# Shaping a nanobody against an S1 motif domain

The surface this nanobody covers is a stretch of loop and short helix, with neighbouring strands and a further helix at its edge, where hydrophobic side chains lie among charged ones. It belongs to the target, an S1 motif domain-containing protein from Acidimicrobiales.

Target sequence: MVEGTVVRVDKDEVLLDIGYKSEGVIPPRELPIRNGVDPSEIFAVGEKIEAVVLQREDKEGRLVLSKKRAQYERAWGGNRGDQRG

Starting nanobody: QVQLQESGGGLEQPGGSLRLSCATSGVTSRIALIGWYRQAPGKQRELVATFSRRKGPNYADFVEGRFTISRDNAKNTVYLQMNGLRPEDTAVYYCHALVRTSPLGDFEDYWGQGTQVTVSS

Folding the sequences together gives this model.
Amino acid sequence: MVEGTVVRVDKDEVLLDIGYKSEGVIPPRELPIRNGVDPSEIFAVGEKIEAVVLQREDKEGRLVLSKKRAQYERAWGGNRGDQRG
Amino acid sequence: QVQLQESGGGLEQPGGSLRLSCATSGVTSRIALIGWYRQAPGKQRELVATFSRRKGPNYADFVEGRFTISRDNAKNTVYLQMNGLRPEDTAVYYCHALVRTSPLGDFEDYWGQGTQVTVSS
Repeated sequence: MVEGTVVRVDKDEVLLDIGYKSEGVIPPRELPIRNGVDPSEIFAVGEKIEAVVLQREDKEGRLVLSKKRAQYERAWGGNRGDQRG
Repeated sequence: QVQLQESGGGLEQPGGSLRLSCATSGVTSRIALIGWYRQAPGKQRELVATFSRRKGPNYADFVEGRFTISRDNAKNTVYLQMNGLRPEDTAVYYCHALVRTSPLGDFEDYWGQGTQVTVSS
């Protein structure tokens, strides 16, 4: 799990600053939104997001992140009888 | 928790009009996006229109200006005005809400039960 700050929101990706010259990208299919929804309807620059690293580098050298996976892993890790405050 | 209840479906002639309603209740201040999807028999559920806090209304291309999404905040209700109905608009229409569940960008989907729209040939 990493926490990042949104620095750009496009139809094709959400870009996070994940600390100290590190960037991560969330592709649209890894956002908790339905097909056809523009990510800028949901996310804004400056917002904090917690995500999971899927790949350490894409073609541009950025980490590929998933918000969907992060939500799933949080639910699975503390699931079925546990509460997280 | 958010609850969604659709109404307003029915049978109409080609060229006719219907207005769908989606009543929302619960923690409605957390709704980031609300809208309408439809599903015809044997097809995948598809987006029709959305309304977001940030950008207002947005429509799928097949709507072609025929449908209008609107919101009445006093009634916690979202509408889909459907004009110029065609037989291919026949489907079950579902209200959908995307609800923020954490300050770290977590969201959950909520769906209504669906309302049938039938446009005769």

Every structure and outcome here is a computed prediction, untested by experiment. Numbering runs sequentially along each chain, without an antibody numbering scheme. Each swap changes a binder residue, and each variant is compared with the running best, initially the starting nanobody.

## 1. Is S52->Y with F107->N likely to harm binding?

Result: Yes, likely harmful. In CDR2, Y52 keeps serine's contact with target E41 and adds hydrogen bonds to the backbone of target G36 and D38. In CDR3, N107 keeps a backbone hydrogen bond to target Q71 but gives up phenylalanine's packing against target P32, I42 and F43. Losing that hydrophobic cover may outweigh the gains, though the swaps are not separated.

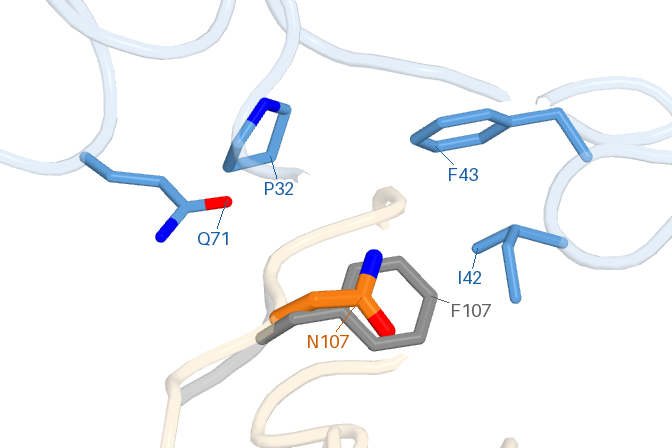
F107->N beside target P32, I42, F43 and Q71, with the old side chain gray, the new one orange and target residues blue. These views use one predicted model apiece and draw its polar contacts as dashes; some don't hold up in repeat predictions, and the text doesn't count them.

## 2. Would L98->F with L104->K change predicted binding?

Result: Yes, it is far weaker, and the complex cannot be modelled reliably. In the running best, these CDR3 leucines both touch the target: L98 meets I42, while L104 lies against E3, K48 and E50, its backbone bonding to E50 and K67. Added bulk at 98 or charge at 104 could be responsible.

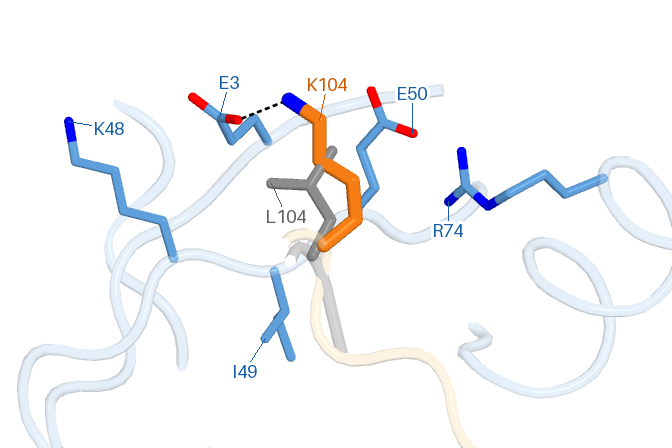
L104->K near target E3, K48, I49, E50 and R74.

## 3. Is the S52->I, L104->H variant a stronger predicted binder?

Result: No, weaker. A branched hydrophobe replaces the small serine beside target E41, and a polar ring replaces the leucine against target E3, K48 and E50. No dependable placement emerges, so new contacts cannot explain the drop.

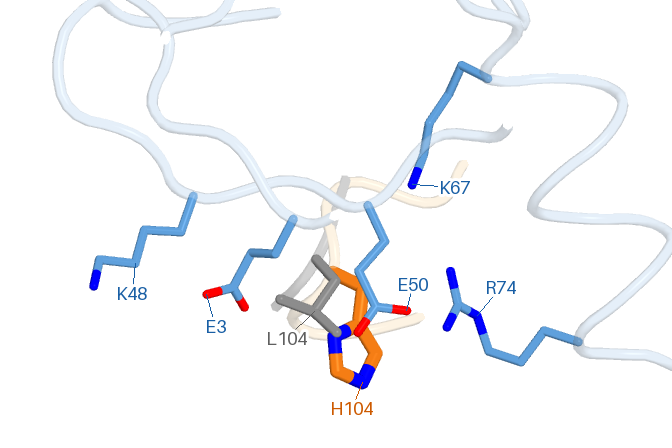
L104->H near target E3, K48, E50, K67 and R74.

## 4. What happens to predicted binding with R54->L and G105->N?

Result: It improves. In CDR2, L54 keeps arginine's contacts with target E41, I42 and A44 and also reaches F43. In CDR3, where glycine only brushed the surface, N105 rests on target F43 and hydrogen-bonds to the backbone of target K48. Closer packing around F43 plausibly offsets the losses, which include binder R100's salt bridge to target E47. Both swaps are carried forward in the new running best.

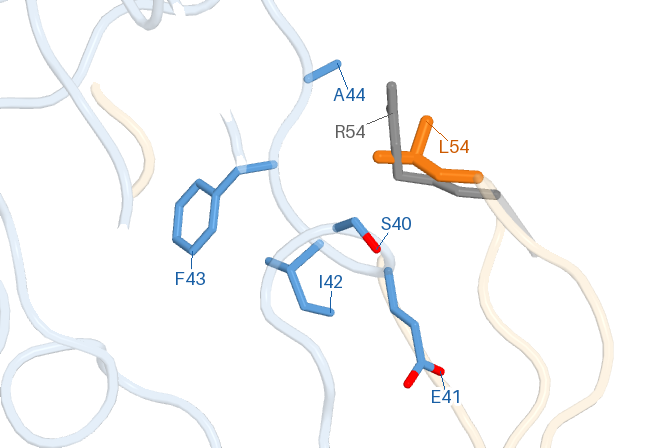
R54->L beside target S40, E41, I42, F43 and A44.

## 5. Is S52->D likely to hurt binding?

Result: Yes, likely very harmful, with no convincing bound arrangement. Binder S52 sits against target E41, so an aspartate there would probably bring two negative charges together.

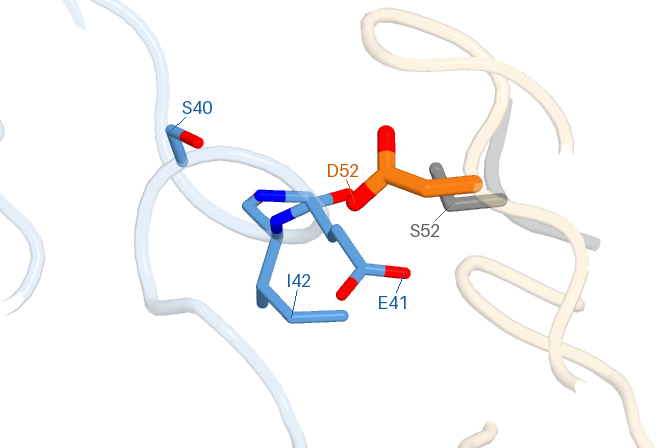
S52->D near target S40, E41 and I42, with the variant laid onto the earlier design's pose.

## 6. Would A32->M with L104->E alter predicted binding?

Result: Yes, it becomes much weaker. In CDR1, M32 only grazes target E41 and I42, as alanine did. E104 leaves target E3 and E50, loses leucine's backbone bonds and lies against target R74 instead. Repulsion from those glutamates may displace the loop, although methionine's share is unknown.

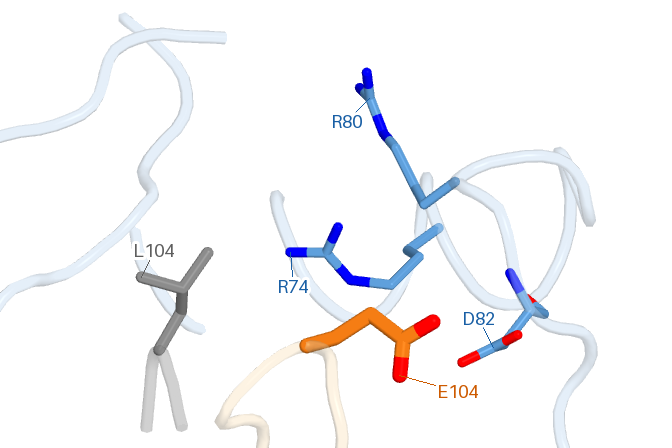
L104->E with target R74, R80 and D82, the old binder laid onto the new pose.

## 7. Is the R100->G variant expected to bind more strongly?

Result: No, far more weakly. CDR3's R100 only skims target I42 and E47 in the running best, and glycine makes no lasting contact. Yet binder L104 also loses target E3, and binder N105 loses target F43. Arginine may support the loop's shape or supply useful charge near E47.

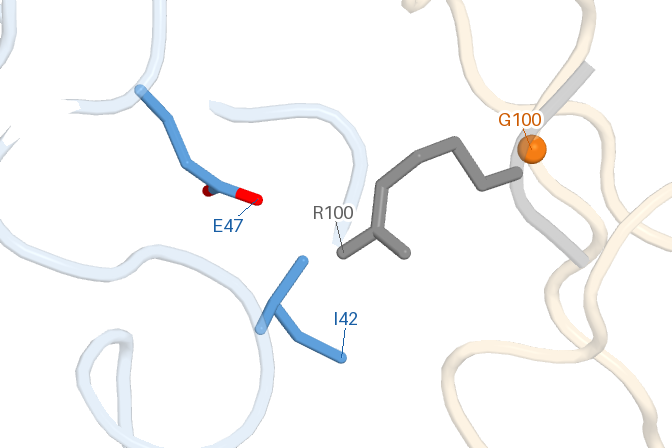
R100->G near target I42 and E47.

## 8. What is predicted if we go with L54->Q?

Result: Binding gets weaker. Glutamine hydrogen-bonds to the backbone of target S40, E41 and F43, but surrenders leucine's packing along target E41 to A44. This isolated swap suggests that hydrophobic contact is worth more here than hydrogen bonds, which must compete with water.

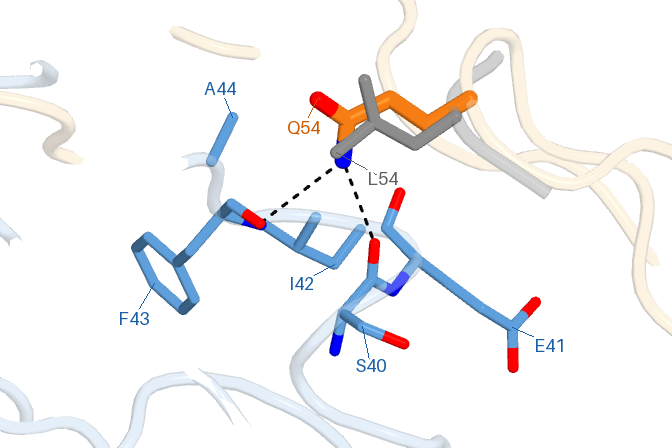
L54->Q beside target S40, E41, I42, F43 and A44.

## 9. Is R100->S with L104->T likely to be harmful?

Result: Yes, weaker binding is expected. S100 loses arginine's light touch on the target, and T104 moves from target E3 and E50 to R74. Binder N105 gains a hydrogen bond to target E47 but lets go of F43 and the K48 backbone. The shorter side chains apparently fail to hold CDR3 in its earlier position.

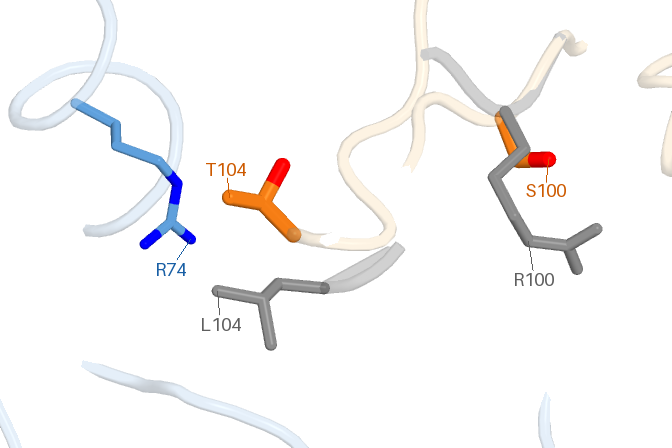
L104->T and R100->S with target R74, the old binder laid onto the new pose.

## 10. Would L33->A with F107->W leave the modelled binding any different?

Result: Yes, far weaker, and where the binder sits is uncertain. CDR1's L33 covers target V37, E41 and I42 in the running best, while F107 covers target P32, I42 and F43. Alanine may leave a gap and tryptophan may crowd its site, disturbing the packing around I42 either way.

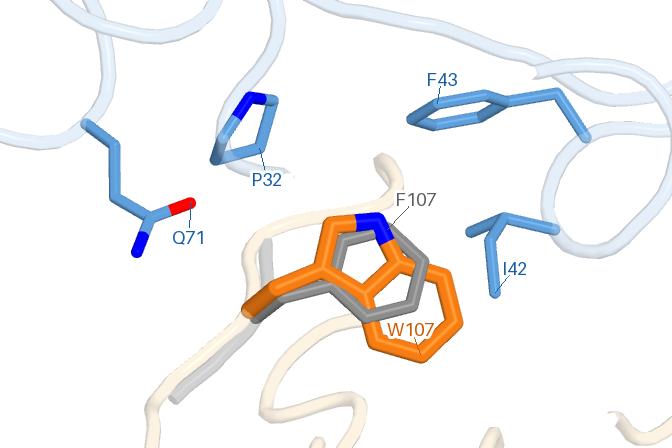
F107->W near target P32, I42, F43 and Q71.

## 11. Is the T50->N variant a stronger binder in the prediction?

Result: No, weaker. CDR2's T50 hydrogen-bonds to target E41, whereas asparagine merely grazes target V37 and E41. Binder L33 also loses its contact with E41. Threonine's hydroxyl seems better placed for this glutamate than the longer amide.

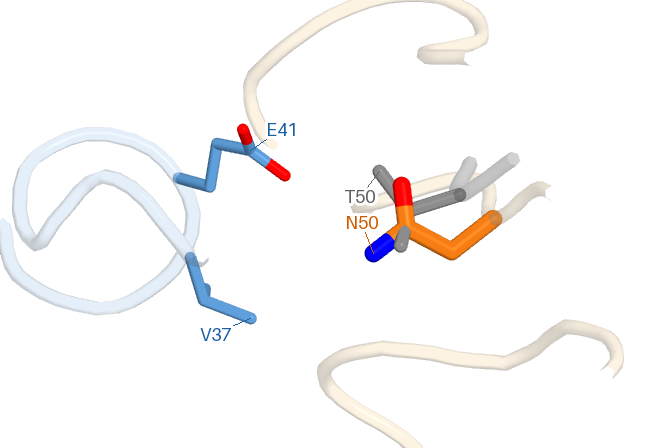
T50->N beside target V37 and E41.

## 12. How does predicted binding respond to T50->D with N105->P?

Result: It gets much weaker. D50 replaces the hydrogen bond to target E41 with a close approach of like charges. P105 touches target I49 and its backbone bonds to K67, but asparagine's hold on target F43 and K48 is gone. Both changes could contribute, and a new salt bridge from binder K55 to target D38 does not rescue the variant.

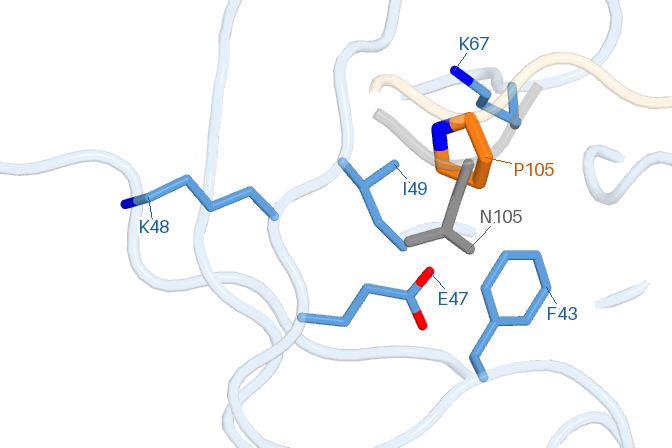
N105->P among target F43, E47, K48, I49 and K67.

## 13. Is F107->E likely to be harmful to binding?

Result: Yes, likely harmful. Glutamate still touches target P32 and F43 and gains a salt bridge with target K67, but loses I42. Binder L104 also comes away from target E3 and E50. The ion pair seems a poor trade for covering a hydrophobic patch.

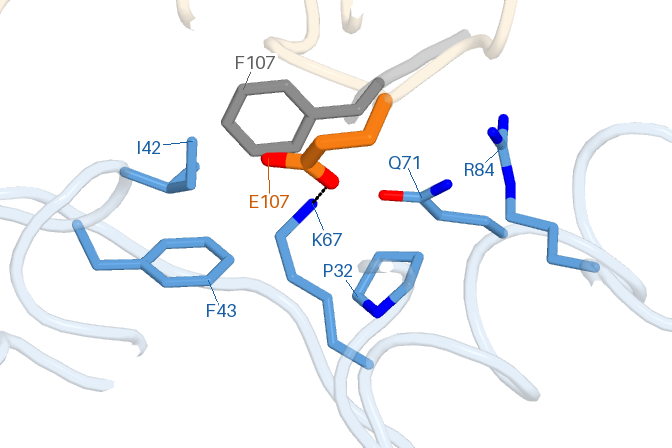
F107->E with target P32, I42, F43, K67, Q71 and R84.

## 14. Would F107->L make any difference to predicted binding?

Result: Yes, it is stronger. Leucine preserves the packing against target P32, I42 and F43 and the backbone bond to Q71. Binder L98 now also reaches target I33, and binder N105 hydrogen-bonds to target E47. A smaller hydrophobe may let its neighbours settle closer. This swap joins the running best.

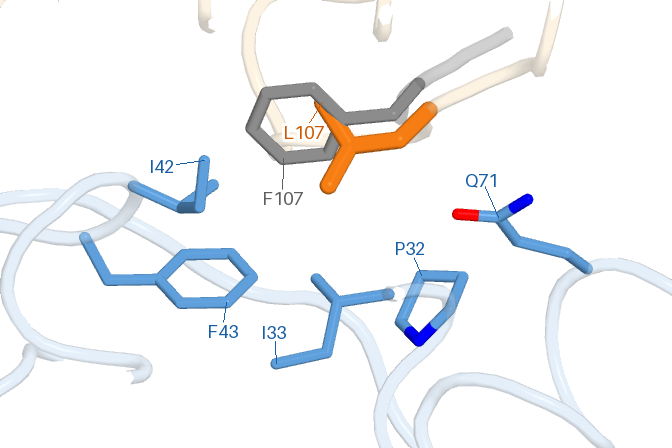
F107->L beside target P32, I33, I42, F43 and Q71.

## 15. Is the K55->S variant predicted to be the stronger binder?

Result: No, weaker. CDR2's K55 lies along target S40 and E41, while serine hardly reaches E41. Lysine's length, and perhaps its positive charge, appears to suit this acidic edge.

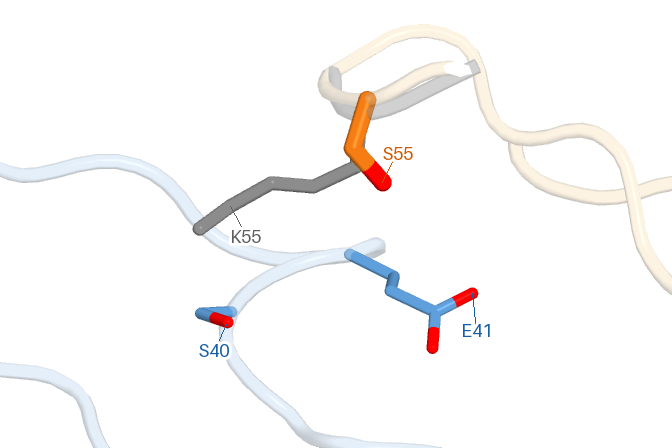
K55->S near target S40 and E41.

## 16. What should we expect from R53->K with N105->Y?

Result: Predicted binding falls sharply. Neither residue at CDR2 position 53 holds a steady contact. Y105 packs against target F43, E47 and I49 and keeps the hydrogen bond to E47, but loses the one to the target K48 backbone. That loss may matter, though the contacts do not readily explain so large a fall.

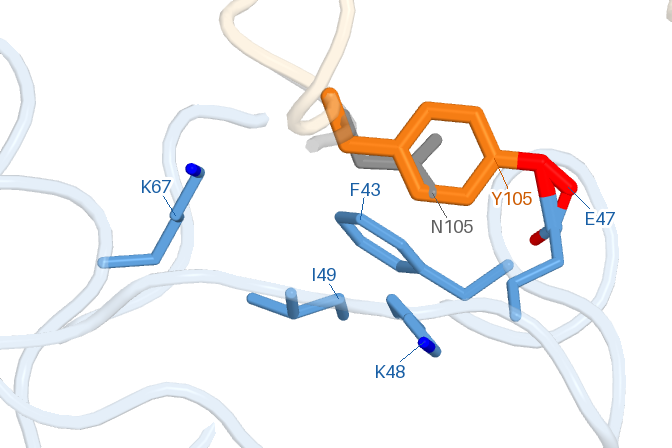
N105->Y among target F43, E47, K48, I49 and K67.

## 17. Is K55->H with L107->N likely to damage binding?

Result: Yes, likely severely, and the model finds no trustworthy fit. Histidine shortens the side chain beside target S40 and E41, while asparagine puts a polar group where leucine covered target P32, I42 and F43. Both echo earlier setbacks at these positions, but their shares cannot be separated.

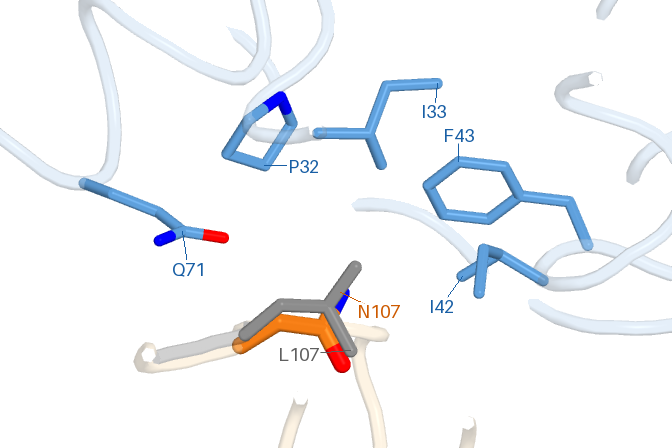
L107->N near target P32, I33, I42, F43 and Q71.

## 18. Would R100->H shift the computed binding?

Result: Yes, it is far weaker. In the running best, R100 now forms a salt bridge with target E47. Histidine only brushes target I42, and binder N105 loses its own bond to E47. As with glycine and serine, arginine's reach and charge are probably what is missing.

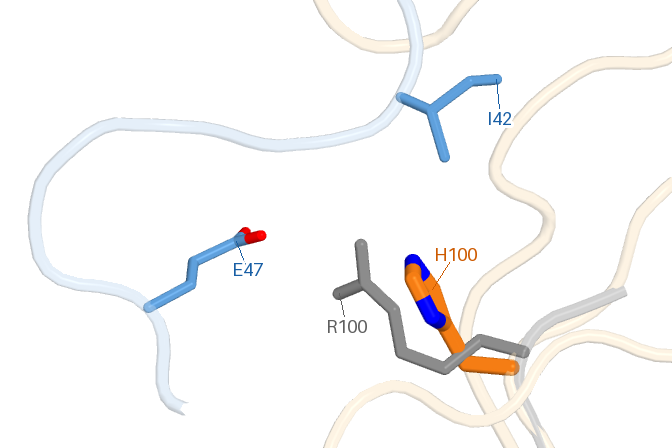
R100->H near target I42 and E47.

## 19. Is the S52->N, L98->V variant modelled as a stronger binder?

Result: No, much weaker. N52 trades serine's packing on target E41 for a hydrogen bond to its backbone, and V98 retains leucine's contacts with target I33 and I42. However, binder L33 and L54 both lose target I42, and L54 loses E41 too. Either swap may shift the binder enough to loosen this packing.

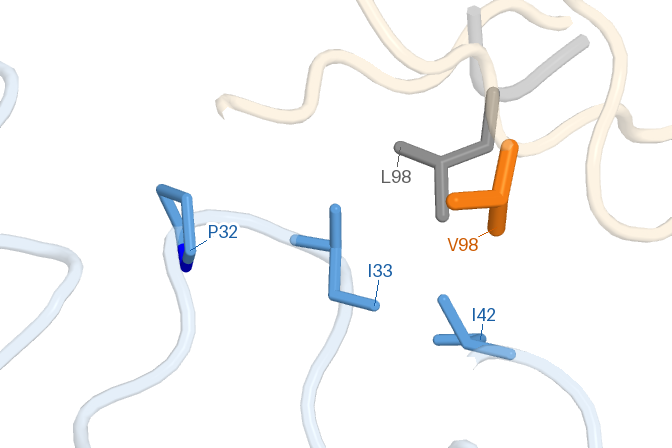
L98->V beside target P32, I33 and I42.

## What this target wants

The overall best is variant 14, carrying R54->L, G105->N and F107->L. It is predicted to bind far better than the starting nanobody, with moderate confidence in the modelled interface.

Final nanobody: QVQLQESGGGLEQPGGSLRLSCATSGVTSRIALIGWYRQAPGKQRELVATFSRLKGPNYADFVEGRFTISRDNAKNTVYLQMNGLRPEDTAVYYCHALVRTSPLNDLEDYWGQGTQVTVSS

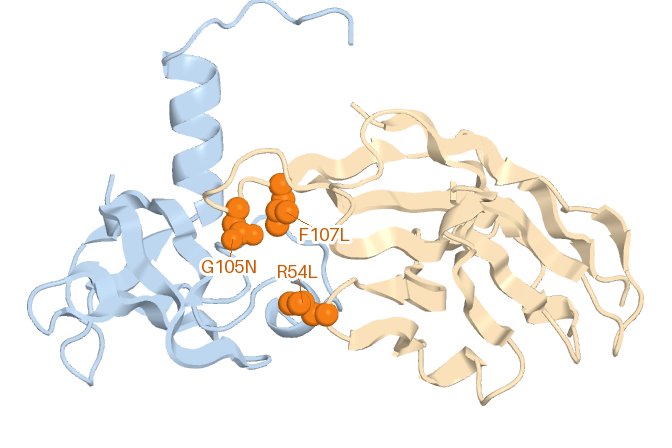
The whole final complex, with the target pale blue, the binder pale orange and the side chains that differ from the start as orange spheres.

The predictions favor medium-sized hydrophobes around target I42 and F43. Leucine suits binder positions 54 and 107, where single swaps support it. Binder L33 and L98 also cover I42, and L104 lies against target E3, K48 and E50, though these positions change only in paired swaps.

Around that core, the predictions favor well-placed polar groups: binder T50 bonding to target E41, with a small S52 and a long K55 alongside, and binder R100 and N105 engaging target E47. In the final model, binder D106 also pairs with target K67 and R74, and binder D109 with target R34, although neither is varied.

The changes to avoid, by these predictions, are acids beside target E41, polar replacements for the interface leucines, and shorter side chains at binder 55 or 100. An extra hydrogen bond or salt bridge is not expected to help here when it costs hydrophobic packing.